# Fitting a minibinder to bacterial single-stranded DNA-binding protein

A phenylalanine sits on a strand of bacterial single-stranded DNA-binding protein, offering its flat, oily ring to a binding partner. Here that partner is a 94-residue helical minibinder.

Target: MWNNRVILSGNLVKDVEVKVTEGESSKHVANFTVAVQRPQSKDAVADFINCVAWGQPADYLGQYGKKGSHITIEGELRTRNYERDGQKVYVTEIYVSSCHVEKKKDIEESMEEE

Starting binder: GIKENLEDLLEMFLQFVDMKGDSAFSTFVSMLEFQADISKSKKVAKFFKNAANFVKNQYESYYKKGKKLSLKDSRKLAKKLIKEIKKEFKKLVQ

Predicted complex (target, then binder):
Amino acid sequence: MWNNRVILSGNLVKDVEVKVTEGESSKHVANFTVAVQRPQSKDAVADFINCVAWGQPADYLGQYGKKGSHITIEGELRTRNYERDGQKVYVTEIYVSSCHVEKKKDIEESMEEE
Amino acid sequence: GIKENLEDLLEMFLQFVDMKGDSAFSTFVSMLEFQADISKSKKVAKFFKNAANFVKNQYESYYKKGKKLSLKDSRKLAKKLIKEIKKEFKKLVQ
Repeated sequence: MWNNRVILSGNLVKDVEVKVTEGESSKHVANFTVAVQRPQSKDAVADFINCVAWGQPADYLGQYGKKGSHITIEGELRTRNYERDGQKVYVTEIYVSSCHVEKKKDIEESMEEE
Repeated sequence: GIKENLEDLLEMFLQFVDMKGDSAFSTFVSMLEFQADISKSKKVAKFFKNAANFVKNQYESYYKKGKKLSLKDSRKLAKKLIKEIKKEFKKLVQ
């Protein structure tokens, strides 16, 4: 069995929008983009990674995934294609199996009494 | 470097237009804004911020007419914006 697993962390470029597929057996899907910074670049550069989440991961991201949120995702690479002017265009995406939105620092509330 | 980074962003923009039509524009604006926010050079940051504002303003002029762009019109606008962004980039490096 061959391995196909991706783990990355980055920032959401936009709020995650959850869409409902048409039909009687509606399914929730989120298509989103994660910005991943390249370390130690003179002019800090980000890679923008296409991701797809279905079901509960999609709903979680729709609820907690806001523009600028730092997230960690795990999933697998998959390819798909679409047609433009009669020719196939291939896209590679991460299909998310699990994800976590990091919460902001909460240290500021611990202040000592005078 | 920065030239290759810009070329990659522009290619992704065209791909998003192919896949998402006119909804690609807001995503591209957000990507440009993110790149501006992380840039260490003030000149580079300003270039990306100006590019983001330019794309946003151009798209909003069509949207405020109350009409989503067709795929064909989205591609036409995208190619126009790319040409103008590349033109402004040449000024930055010269």

That ring is the target's F48, and the binder's L9, M12, M31 and F34 gather around it. The binder's first helix also reaches the target's Y82 and R84, while its second runs from the target's K14 to the loop holding A44.

All structures and outcomes here are computed, and none rests on a measured affinity. Each mutant is compared with the parent sequence, the best design so far.

## The second helix

After S30->T, the binder likely binds more loosely. Its serine rests against the target's V13 and K14, whereas threonine hydrogen-bonds to the V13 backbone and gives up that packing. A branched side chain may be awkward at such close quarters.

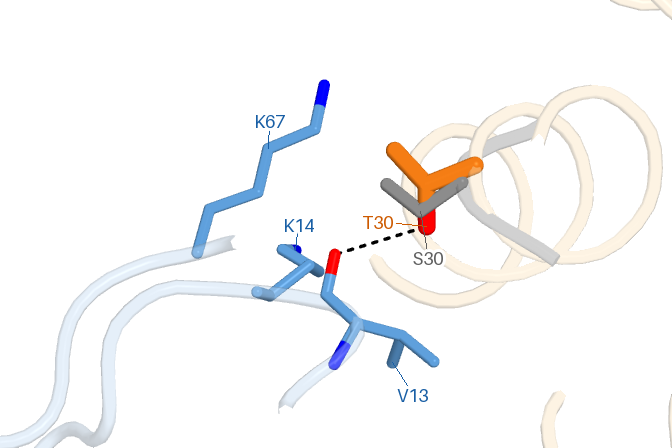
S30->T near the target's V13, K14 and K67, with the old side chain gray, the new one orange and target residues blue. Here and below, any dashes link polar atoms that lie close in one sampled model; only those that persist from model to model count as bonds in the text.

The binder bearing Q35->K is predicted to underperform the parent sequence. Glutamine hydrogen-bonds to the backbone of the target's A44 and A46, while lysine leans on F48 instead. An amide can both donate and accept hydrogen bonds, which probably suits exposed backbone better than lysine's donor-only tip.

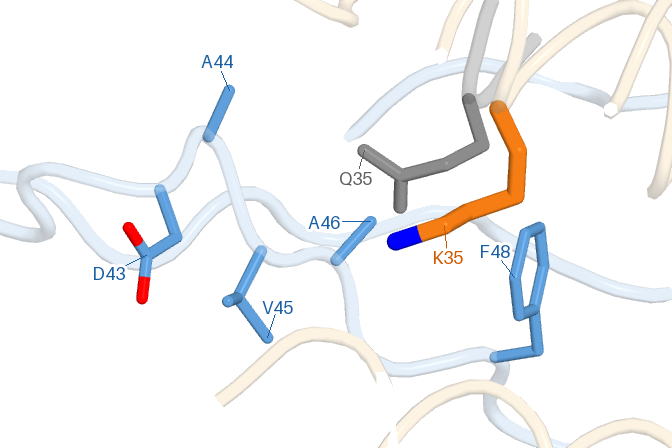
Q35->K beside the target's A44, A46 and F48.

## The first helix and its surroundings

The F16->H mutant is judged a better binder in the model. Phenylalanine merely lies against the target's N50, but histidine hydrogen-bonds to it, and the binder's L14 now packs against the target's R84. A ring with polar nitrogens seems the better partner for an asparagine. H16 joins the parent sequence.

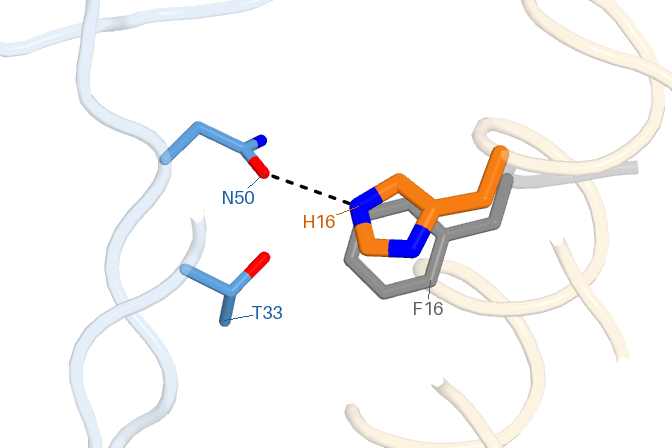
F16->H with the target's T33 and N50.

With E11->M + H16->F + M19->R + K40->P, predicted affinity sinks far below that of the parent sequence. The binder loses E11's salt bridge to the target's R84 and H16's hydrogen bond to N50. Its new R19 pairs with the target's E93 but also brings positive charge close to R80, while P40 keeps the contact with A44. Undoing the histidine probably hurts, though the blame cannot be divided.

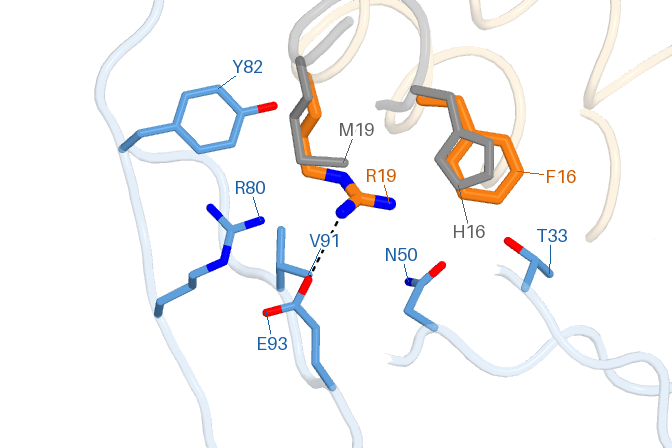
M19->R and H16->F among the target's N50, R80, Y82 and E93.

The N5->W + Q15->L + H16->T + Q35->Y mutant is expected to lose much of its affinity. In the parent sequence, these polar residues meet the target's V45, V89 and N50 and the backbone of A44 and A46. The model finds no reliable placement for the mutant, so there are no new contacts to explain the loss.

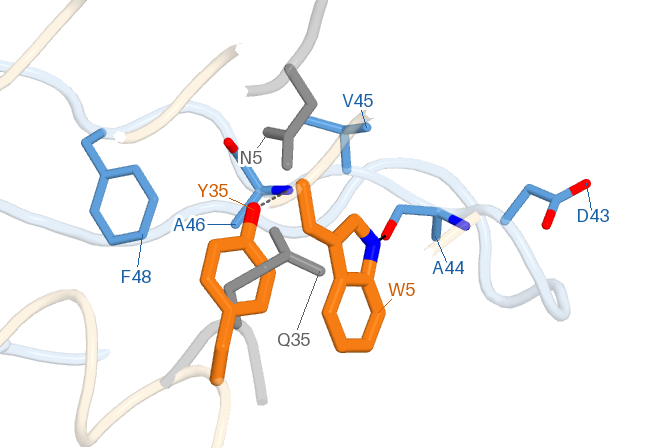
Q35->Y and N5->W with the target's D43 to A46 and F48.

After I2->L, the binder likely binds as before. Isoleucine only grazes the target's D43, and leucine hydrogen-bonds to it through the binder's main chain. That bond needs no particular side chain, which may be why the swap matters little. The parent sequence keeps I2.

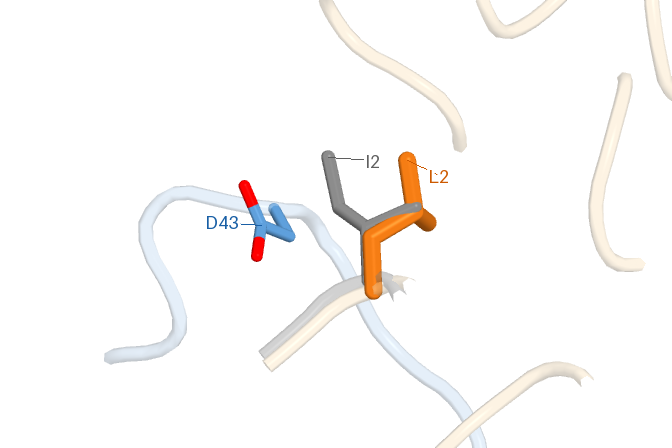
I2->L next to the target's D43.

The binder bearing M19->Y falls short of the parent sequence in predicted binding. Methionine lightly brushes the target's R80, Y82 and V91, while tyrosine settles against R80 alone. The binder's M31 also loses touch with the target's V13. Perhaps the large, rigid ring fits poorly enough to shift the binder.

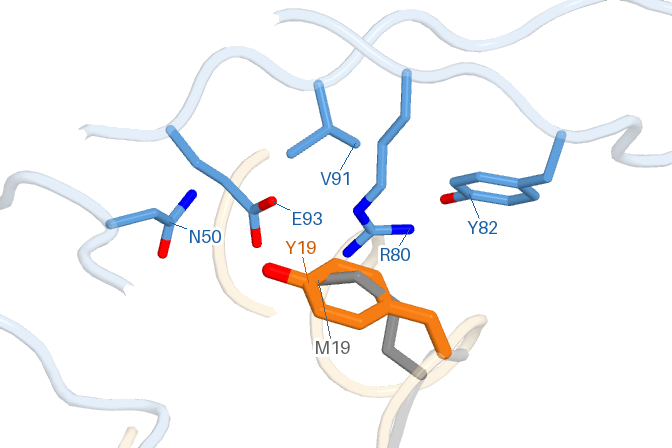
M19->Y facing the target's R80, Y82 and V91.

## The target's A44 loop and the strands beside it

For K40->R, modelled binding is equivalent to that of the parent sequence. Both side chains lie against the target's A44, and arginine adds a hydrogen bond to the S41 backbone. At a loop where water competes for such bonds, the addition may be worth little. K40 stays.

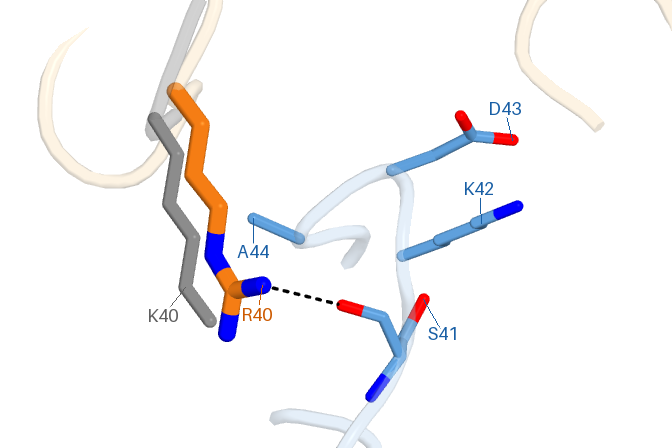
K40->R along the target's loop from S41 to A44.

The affinity of the M12->F + S26->E + F34->W + Q35->R mutant probably drops well below that of the parent sequence. The binder's F12 extends from the target's F48 to T33 and N50, but other contacts thin out. E26 loses serine's hydrogen bond to the target's K14, W34 no longer packs on Q37 or A46, and R35 bonds to the backbone of A44 but not A46. Larger side chains do not necessarily make a closer fit.

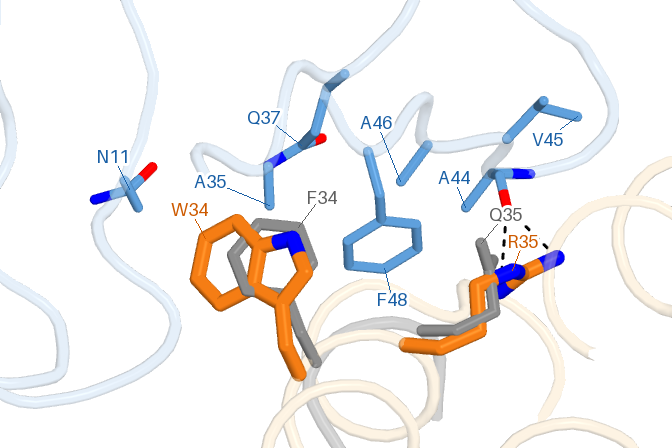
F34->W and Q35->R by the target's N11, A35, A44, A46 and F48.

The M19->T + S23->W + Q35->Y + I38->L mutant is predicted to lose affinity heavily. The binder's T19 packs on the target's Y82, and W23 spreads over K14, N31 and F32. Y35 leans on the target's F48 and keeps the backbone bond to A46 but not A44, while L38 loses isoleucine's contact with A46. The binder's L14, Q15 and M31 shed contacts too, suggesting a broader shift that cannot be pinned on one substitution.

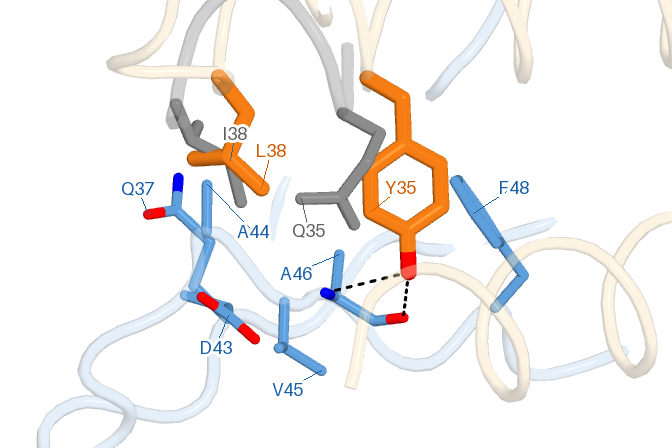
I38->L and Q35->Y near the target's Q37, A44, A46 and F48.

After Q15->N + D18->E + Q35->M + K40->L, the binder likely holds on less tightly. Its N15 still meets the target's V89, but E18 only packs on R84, without aspartate's salt bridge there or its hydrogen bond to Y82. M35 trades the backbone bonds for contact with the target's F48, and L40 just skims K42 and A44. The lost polar pairings are plausible causes.

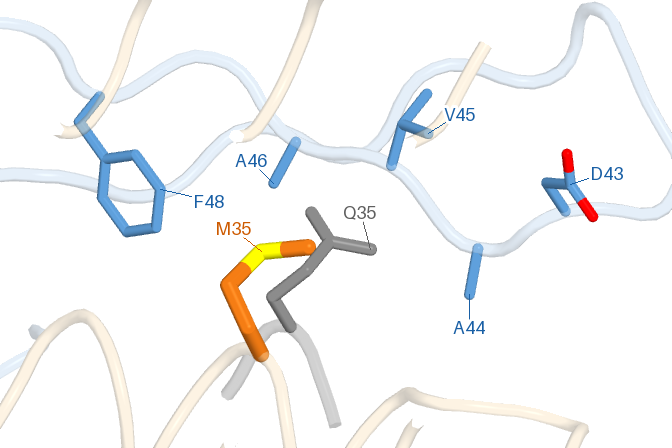
Q35->M beside the target's A44, A46 and F48.

## Along both helices

The binder bearing I2->V performs like the parent sequence in the model. Valine packs against the target's D43, which isoleucine hardly reaches. A small oily group has little to offer an aspartate, and the substitution is not kept.

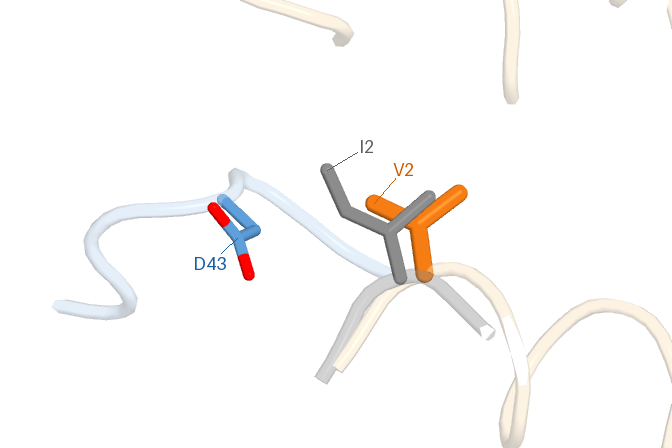
I2->V next to the target's D43.

The N5->L + M12->F + H16->T + S23->Q mutant is computed to bind less well. The binder's L5 stays on the target's V45 but drops asparagine's bond to the A46 backbone. F12 again covers the target's T33, F48 and N50, and Q23 makes only glancing contacts around K14. T16 has no lasting partner, so threonine may be too short to replace histidine, though this mutant does not isolate it.

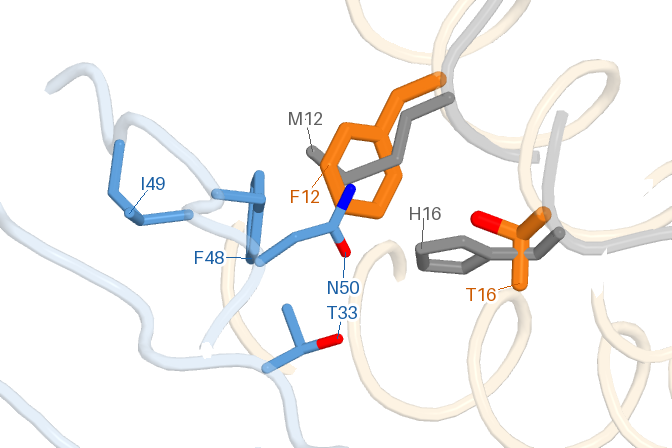
M12->F and H16->T over the target's T33, F48 and N50.

With M19->L + S30->G + M31->V + F34->P, predicted affinity falls far below that of the parent sequence, and no trustworthy bound structure emerges. In the parent sequence, M31 covers the target's V13 and F48, and F34 spans N11, A35, Q37, A46 and F48. Valine shortens one of these side chains, while proline removes the other's aromatic ring and tends to break helices. Either could undermine the oily center of the interface.

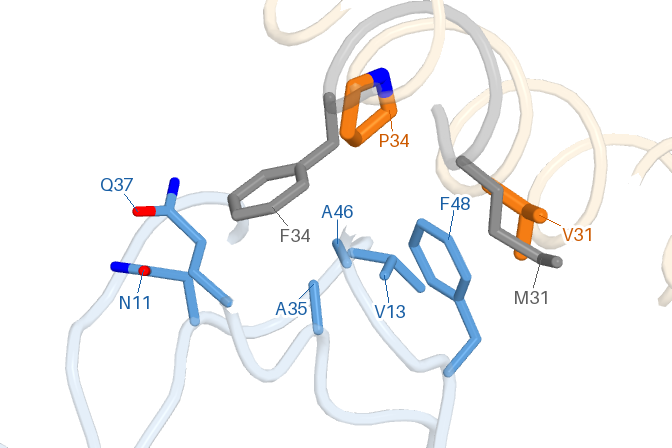
F34->P and M31->V with the target's N11, V13, A35 and F48.

The N5->A + M19->L + G21->Q + S30->G mutant is expected to gain affinity. The binder's L19 packs on the target's R80 and Y82, where methionine makes only light contact, and Q21 brushes N31 and R80. Nearby, the binder's D22 gains a salt bridge to the target's K19, and S23 settles against K14. A5 keeps the contact with the target's V45, although it and G30 give up hydrogen bonds to the A46 backbone and K67, respectively.

No substitution can take sole credit, and all four enter the parent sequence. Since L19 and G30 also appear in the previous mutant, M31->V and F34->P are the likelier causes of that loss.

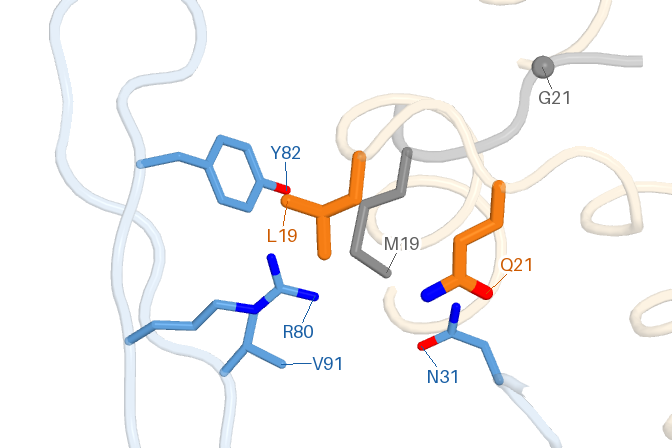
M19->L and G21->Q by the target's N31, R80, Y82 and V91.

After I2->Y, the binder likely binds about as tightly as before. Tyrosine keeps isoleucine's packing on the target's D43, hydrogen-bonds to its backbone and reaches V45. As with leucine and valine, new contacts at this tip of the helix seem to count for little, and I2 remains.

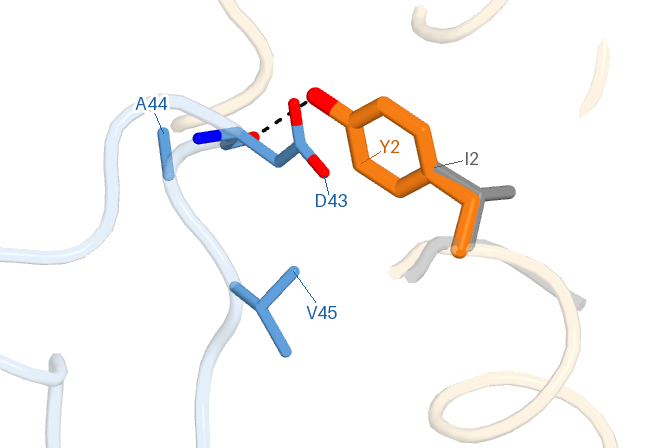
I2->Y with the target's D43, A44 and V45.

## What this target wants

The best design carries N5->A + F16->H + M19->L + G21->Q + S30->G. It has a confidently modelled interface and is predicted to bind far better than the starting binder.

Final binder: GIKEALEDLLEMFLQHVDLKQDSAFSTFVGMLEFQADISKSKKVAKFFKNAANFVKNQYESYYKKGKKLSLKDSRKLAKKLIKEIKKEFKKLVQ

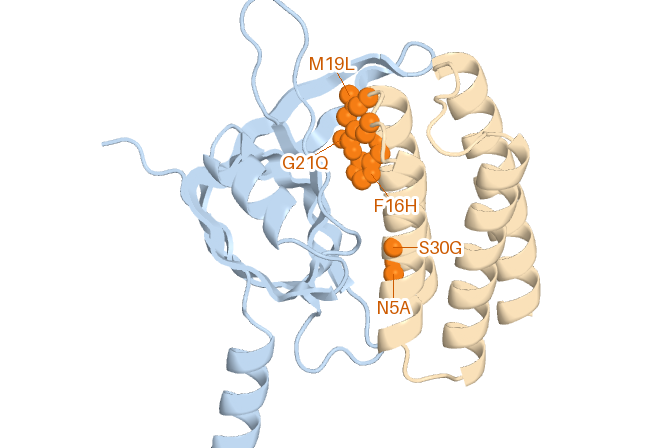
The final complex, with the target pale blue, the binder pale orange and the side chains that differ from the start as orange spheres.

The predictions favor an oily center bordered by well-matched polar groups. The binder's L9, M12, M31 and F34 surround the target's F48, with I38 extending the packing toward Q37 and A46. The clearest preferences, each tested alone, are histidine at binder position 16 for the target's N50 and glutamine at 35 for the backbone of A44 and A46.

On less direct evidence, the predictions favor the binder's acidic E11 and D18 beside the target's R84, D22 near K19, leucine at binder position 19 against R80 and Y82, and a small residue at 30. Binder positions 2 and 40 tolerate the single substitutions tried, without predicted benefit.

The models argue against threonine at binder position 30, tyrosine at 19 and lysine at 35. Combinations that replace the binder's F34, H16 or Q35 also fare poorly, even when they add contacts elsewhere.